Biochemist: The target is single-stranded DNA-binding protein from Fructobacillus fructosus: MINRVVLTGRLTKDVEVRYTQSGVAVGSFNLAVQRPFKDANGERESDFINAVIWRKAAENFANFTGKGALVAIEGRLQTRN

The starting binder is: PPPKQSPKQQEIIKRAMARMLRRNGIDPSVVEDILKEENSAYAGLDPDEEDEENAAYWAELLAEAAAEQ

Structural biologist: All the structures and binding effects we discuss are computed, not measured.

Biochemist: What does Gly44→Val/Leu45→Val/Asp46→Ser do to the binder?

Structural biologist: Gly44 grazes the target's Ile53 and Glu74. Leu45, on the binder's strand, rests against Ile53, Ile73 and Glu74, while Asp46 forms a salt bridge with Arg76. With the mutations, the modelled interface improves, making this the best design so far. The binder shifts and loses that bridge, but Val45 reaches the target's Phe61 and adds backbone hydrogen bonding to Ala72. Valine favors strands, which may help, though no mutation is tested alone.

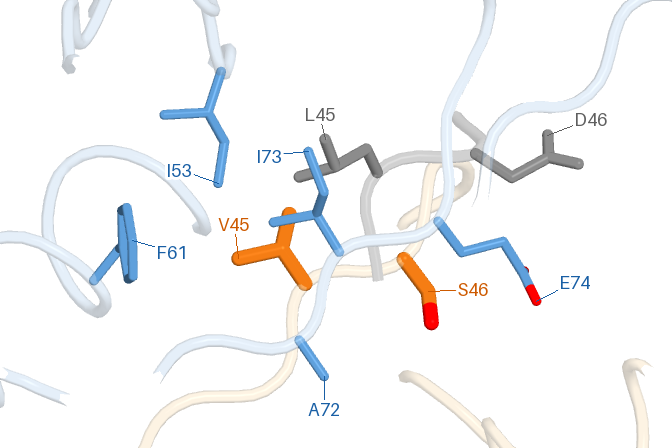
Leu45→Val/Asp46→Ser near target Ile53, Phe61 and Glu74, with the old binder overlaid on the new pose (old side chains gray, new orange, target blue). Only one of the repeated predictions is pictured each time, with dashes for its possible hydrogen bonds; a bond that most other predictions lack is treated as absent in the text.

Biochemist: Building on that, what about Arg23→Gln/Ala43→Met/Glu49→Asp?

Structural biologist: Arg23, in the first helix, pairs with the target's Glu74. The strand's Ala43 touches target Phe61 and Val71, and Glu49 skims Arg55. These mutations are expected to hurt. Met43 keeps its backbone hydrogen bonds and reaches target Thr65, but Gln23 and Asp49 have no lasting contacts. Losing the salt bridge plausibly contributes.

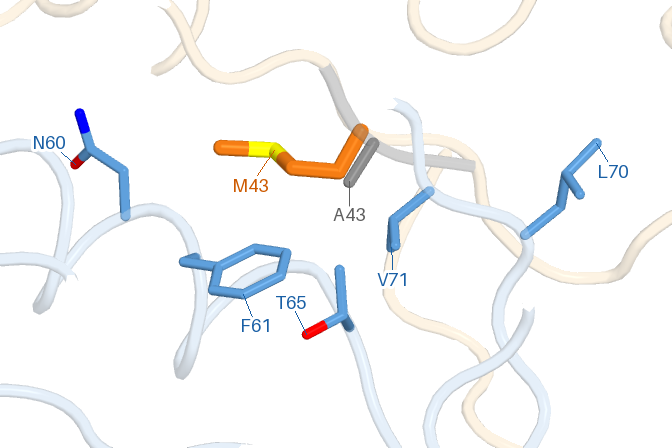
Ala43→Met beside target Phe61, Thr65 and Val71.

Biochemist: And Met20→Gln/Tyr42→Phe?

Structural biologist: Met20 lies over the target's Ala72, Ile73 and Glu74, and Tyr42 against its Leu70. The modelled interface deteriorates sharply, leaving no reliable placement for the binder. Glutamine may be too polar for that patch, or the tyrosine hydroxyl may matter.

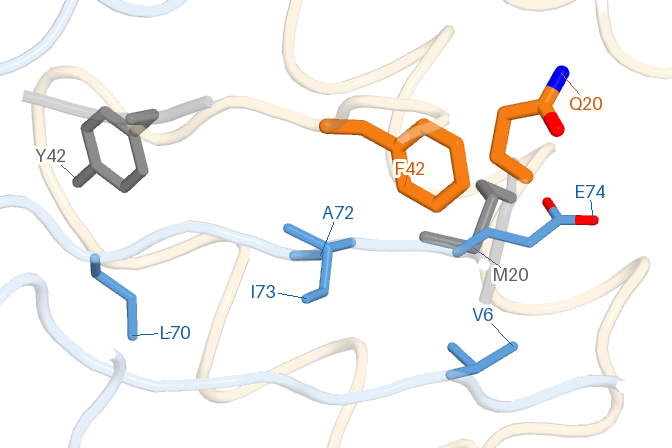
Met20→Gln/Tyr42→Phe near target Leu70, Ala72 and Glu74.

Biochemist: How does Ala43→Ile/Ala65→Trp fare?

Structural biologist: Ala43 sits where the binder's strand bonds to the backbone of target Leu70 and Ala72. Ala65, in the third helix, touches target Phe64. This pair is expected to reduce affinity greatly, and the binding geometry becomes uncertain. Either larger side chain could crowd the interface.

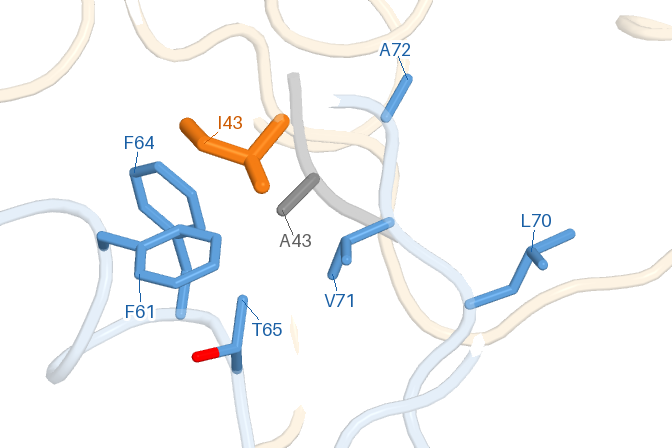
Ala43→Ile among target Phe61, Thr65 and Val71.

Biochemist: In the first helix, Leu21 touches the target's Thr8, and Asn24 touches its Val6 and hydrogen-bonds to Glu74. What happens with Leu21→Phe/Asn24→Asp?

Structural biologist: It is expected to hurt badly, with no dependable complex predicted. Aspartate cannot donate the amide's hydrogen bond and would probably repel target Glu74. The phenylalanine may also fit poorly.

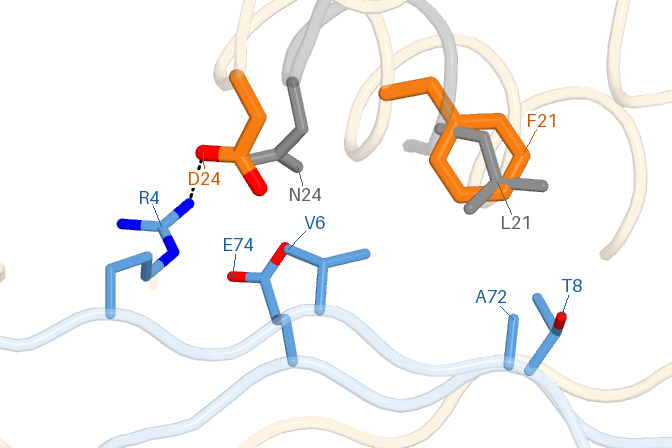
Leu21→Phe/Asn24→Asp near target Val6, Thr8 and Glu74.

Biochemist: What about Leu21→Lys/Glu37→Val/Asn39→Leu?

Structural biologist: Leu21 meets target Thr8. In the loop before the strand, Glu37 brushes the target's Arg10, while Asn39 hydrogen-bonds to it and touches Leu70. The modelled interface deteriorates severely, and the binder finds no settled position. Plausibly, Arg10 misses its polar partners, while lysine puts charge where a hydrophobic side chain sat.

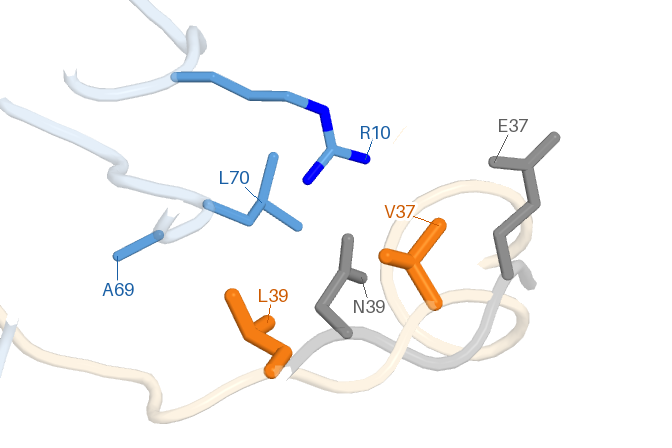
Glu37→Val/Asn39→Leu near target Arg10 and Leu70, with the variant overlaid on the earlier pose.

Biochemist: And Asn39→Asp/Ala43→Ile/Ala65→Val?

Structural biologist: Asn39 bonds to target Arg10, and the alanines face target Phe61 and Phe64, respectively. A large reduction in affinity is expected, with no trustworthy arrangement to inspect. Aspartate should suit an arginine, so I suspect the branched residues, especially as Ile43 recurs here.

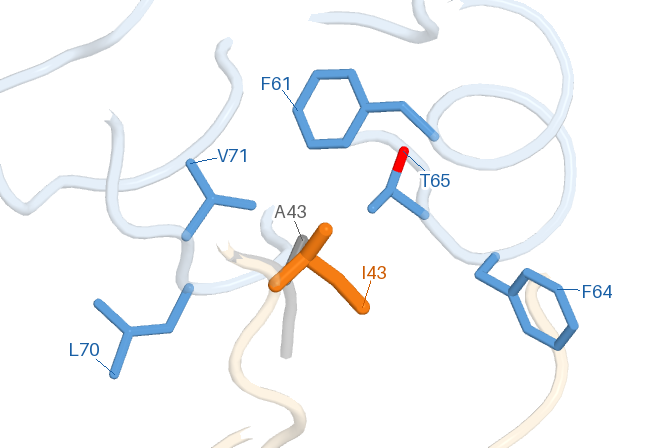
Ala43→Ile near target Phe61, Phe64 and Val71.

Biochemist: Met17, in the first helix, covers the target's Leu70 and Ala72, and Tyr42 also touches Leu70. What does Met17→Arg/Tyr42→Leu do?

Structural biologist: The modelled interface deteriorates so much that docking becomes unreliable. Burying arginine against those nonpolar residues is probably costly, although losing the tyrosine could contribute.

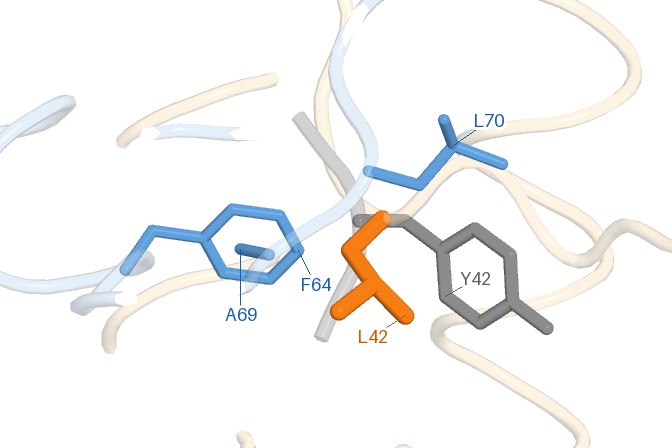
Tyr42→Leu beside target Ala69 and Leu70.

Biochemist: How about Met20→Gly/Ala41→Ser/Ala65→Phe?

Structural biologist: Met20 covers target Ala72 through Glu74, Ala41 touches Ala69 and bonds to Leu70's backbone, and Ala65 meets Phe64. The combination is expected to hurt greatly, and no clear binding mode emerges. Glycine removes packing and may destabilize the helix, but any of these mutations could be responsible.

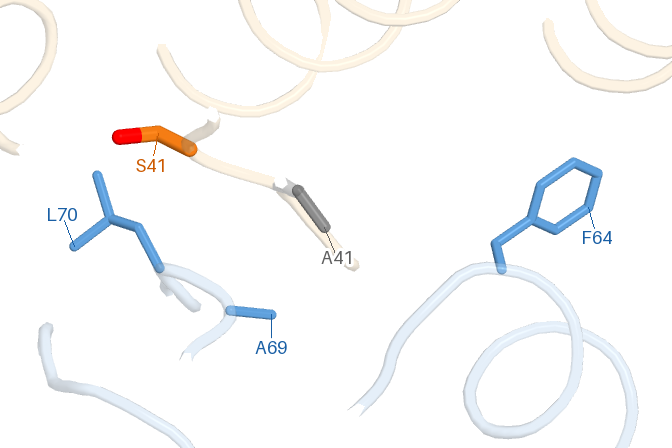
Ala41→Ser near target Ala69 and Leu70, with the variant overlaid on the earlier pose.

Biochemist: What comes of Ala43→Gly/Ala65→Arg?

Structural biologist: Ala43's methyl lies against target Phe61 and Val71, and Ala65's against Phe64. This design is expected to enhance affinity greatly and becomes the best design so far. Gly43 retains the backbone bonds to Leu70 and Ala72. Arg65 still touches Phe64 and adds a hydrogen bond to target Asn63's backbone. The binder's Met17, Ser46 and Trp58 also gain contacts with target Val71, Glu74 and Phe61, respectively. Glycine may let the surfaces nestle closer while arginine supplies both a greasy stem and a polar tip, but their contributions cannot be separated.

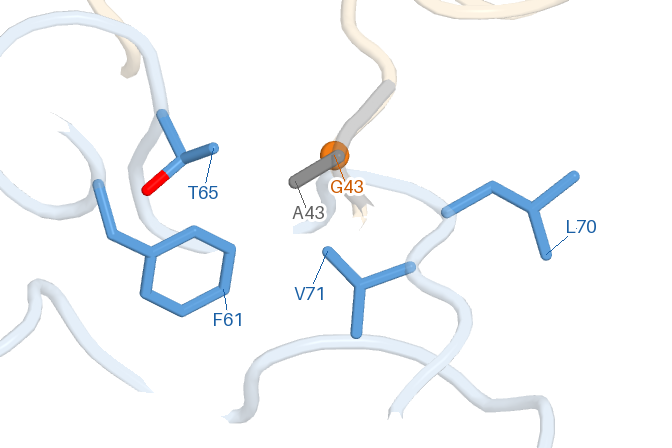
Ala43→Gly beside target Phe61, Leu70 and Val71.

Biochemist: With those carried forward, what about Ala41→Asp/Trp58→Tyr?

Structural biologist: Ala41 touches the target's Ala69, and Trp58, in the third helix, leans on its Asn60 and Phe61. The modelled interface deteriorates. Asp41 preserves alanine's contacts, but Tyr58 misses Phe61, perhaps because its ring is smaller. The binder's Asn39 also releases target Leu70 and Arg10, with Ser40 taking over the hydrogen bond.

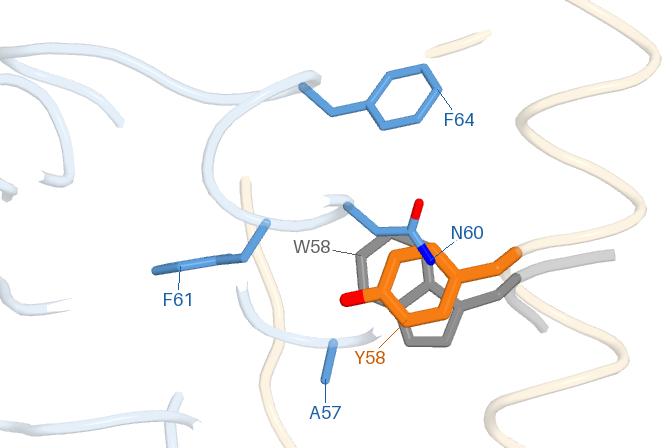
Trp58→Tyr near target Asn60 and Phe61.

Biochemist: And Lys8→Ala/Trp58→Tyr, where Lys8 has no stable target contact and Trp58 meets target Asn60 and Phe61?

Structural biologist: That is expected to reduce affinity. Tyr58 touches target Ala57 and Asn60 but again loses Phe61. Since Ala8 also stays off the target, the smaller ring is the likelier cause.

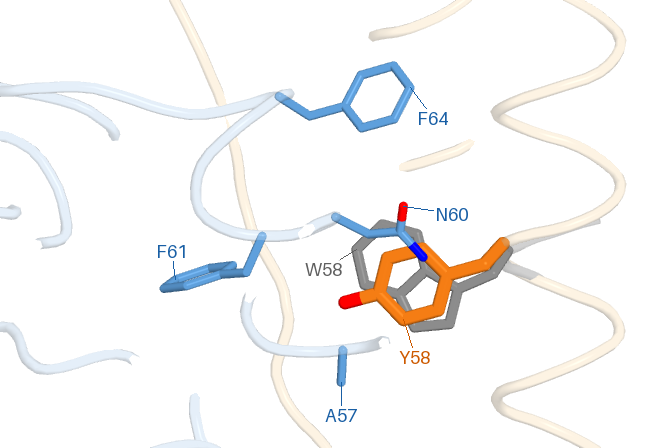
Trp58→Tyr with target Ala57, Asn60 and Phe61.

Biochemist: What does Gln9→Met/Ala41→Asp/Ala56→Glu do?

Structural biologist: Gln9 grazes target Phe64, Ala41 meets Ala69, and Ala56 makes no regular contact. These mutations are expected to hurt. Met9 settles against Phe64 and Glu56 stays clear, but the binder's Met17 loses target Leu70 and Val71. Ser40 again replaces Asn39 at target Arg10, suggesting that Asp41 disturbs the neighboring loop.

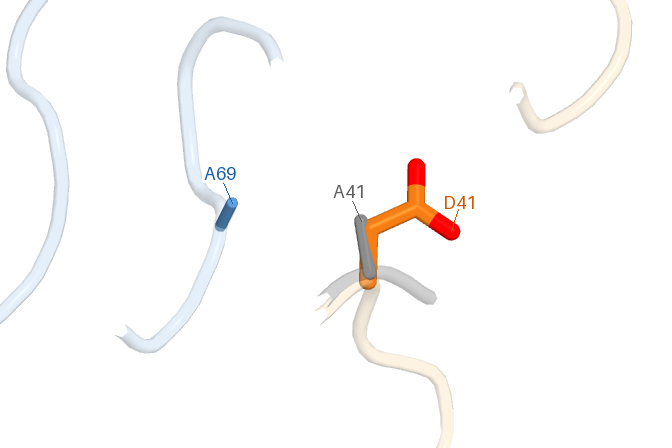
Ala41→Asp beside target Ala69.

Biochemist: How does Glu37→Asp/Gly43→Arg/Arg65→Ile compare?

Structural biologist: Glu37 now forms a salt bridge with target Arg10, Gly43 pairs with the target's strand, and Arg65 engages Asn63 and Phe64. The modelled interface deteriorates drastically, with no convincing complex. Arginine probably lacks room at position 43, isoleucine cannot supply Arg65's hydrogen bond, and aspartate shortens the reach toward Arg10.

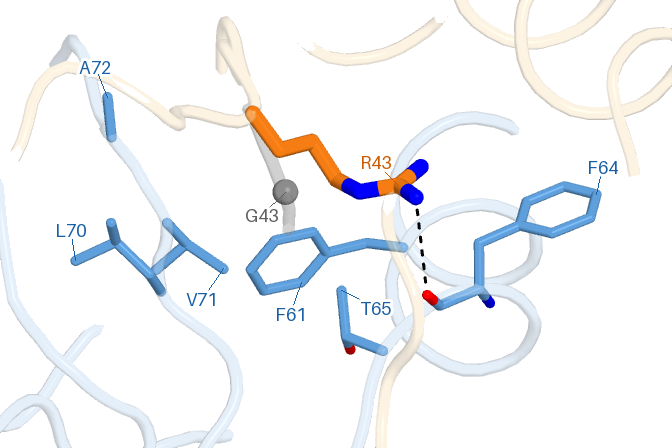
Gly43→Arg among target Phe61, Thr65 and Val71.

Biochemist: Val45 sits against the target's Ile53, Phe61 and Ile73, and the binder's Leu61 against target Phe64. What about Val45→Leu/Leu61→Glu?

Structural biologist: It is expected to reduce affinity substantially. Leu45 keeps valine's contacts and adds target Phe29, but Glu61 leaves Phe64. Trp58 also loses target Phe61, and Arg65 its bond to Asn63's backbone. A charge facing this aromatic patch probably unsettles the third helix.

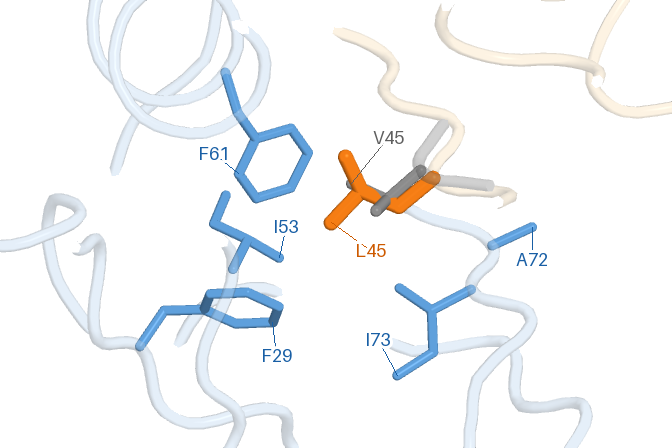
Val45→Leu among target Phe29, Ile53, Phe61 and Ile73.

Biochemist: And Gln5→Leu/Tyr42→Val/Trp58→Gln?

Structural biologist: Gln5 hydrogen-bonds to target Phe64's backbone, Tyr42 lies against Leu70, and Trp58 spans Asn60 and Phe61. The modelled interface deteriorates markedly. Leu5 and Val42 merely skim their partners, while Gln58 hydrogen-bonds to Asn60 but loses Phe61. The binder's Asp51 also approaches the like-charged target Glu74. The new hydrogen bond apparently cannot offset the lost packing.

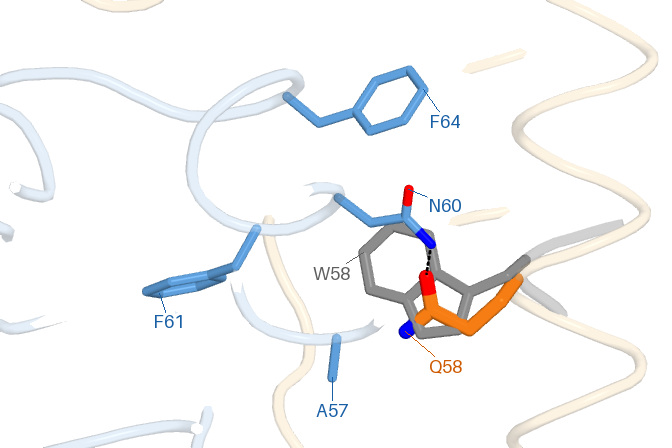
Trp58→Gln near target Asn60, Phe61 and Phe64.

Biochemist: What happens with Glu37→Leu/Glu49→Ser/Leu62→Phe?

Structural biologist: Glu37 pairs with target Arg10, Glu49 has no persistent partner, and Leu62 touches target Phe64. This is expected to hurt considerably. Leu37 trades the salt bridge for contact with Leu70, Ser49 remains free, and Phe62 touches both Asn60 and Phe64. The lost charge pair may outweigh the added packing, or the ring may fit awkwardly.

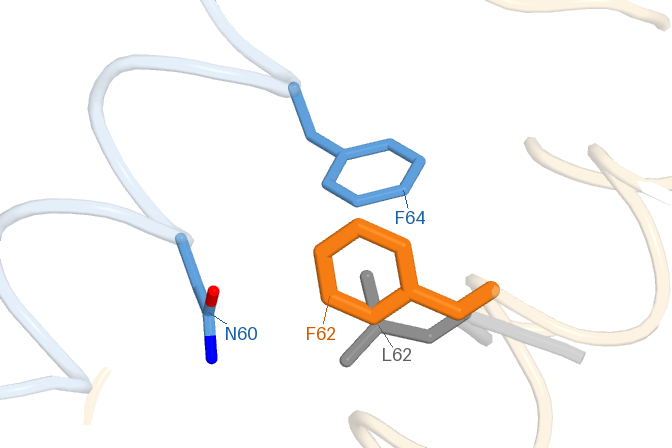
Leu62→Phe beside target Asn60 and Phe64.

Biochemist: And Met20→Ser/Arg23→Ala/Glu49→Pro?

Structural biologist: Met20 covers target Ala72 through Glu74, Arg23 forms a salt bridge with Glu74, and Glu49 is unengaged. The modelled interface deteriorates. Ser20 only grazes Glu74, Ala23 and Pro49 have no stable contacts, and the binder's Ser46 loses its bond to Glu74. Stripping that acid of partners probably contributes.

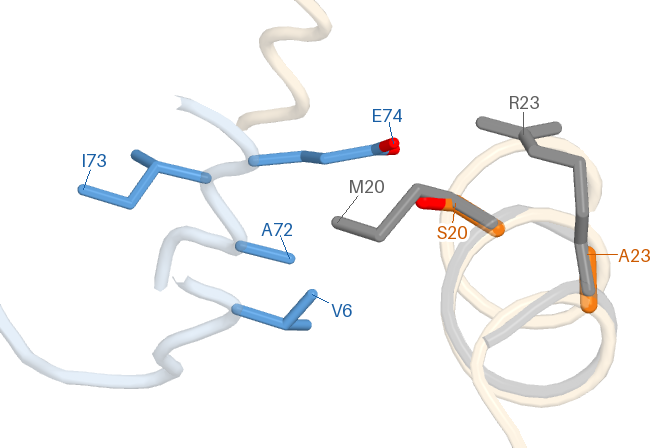
Met20→Ser/Arg23→Ala near target Ala72, Ile73 and Glu74.

Biochemist: Which design is best overall?

Structural biologist: The one carrying Ala43→Gly/Gly44→Val/Leu45→Val/Asp46→Ser/Ala65→Arg. Its interface is confidently predicted, and it is expected to enhance affinity greatly over the start: PPPKQSPKQQEIIKRAMARMLRRNGIDPSVVEDILKEENSAYGVVSPDEEDEENAAYWAELLAERAAEQ

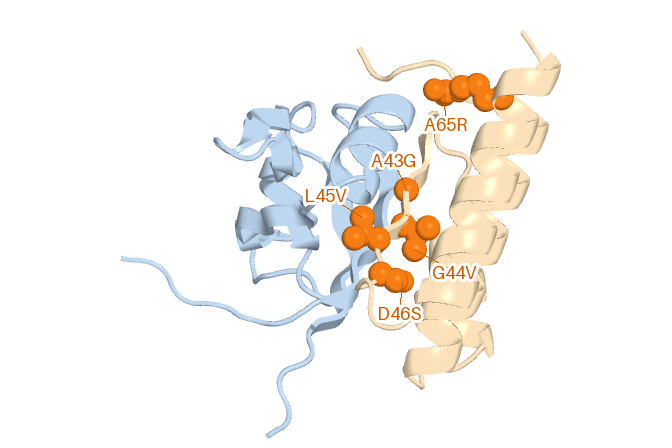
The final complex, with the target pale blue, the binder pale orange and side chains that differ from the start as orange spheres.

Biochemist: So what does this target want from a binder?

Structural biologist: The predictions favor a strand whose positions 41, 43 and 45 bond to the backbone of target Leu70, Ala72 and Glu74, with alanine at 41, glycine at 43 and a hydrophobic residue such as valine at 45. Binder Met17, Met20 and Tyr42 cover that target strand, with Leu21 beside Thr8.

They also favor large nonpolar side chains at the target's aromatic patch: Trp58 for Phe61, and Leu61 and Leu62 for Phe64, with Arg65 and Gln5 bonding to the nearby target backbone. The target's charges want complementary partners: binder Arg23, Asn24 and Ser46 for Glu74, and Glu37 and Asn39 for Arg10.

Since the mutations come in groups, individual preferences are inferences. Still, the predictions argue against bulk at 43, hydrophobic replacements at 65, aspartate at 24 or 41, smaller residues at 58, and polar or charged substitutes for Met17, Met20 or Leu61.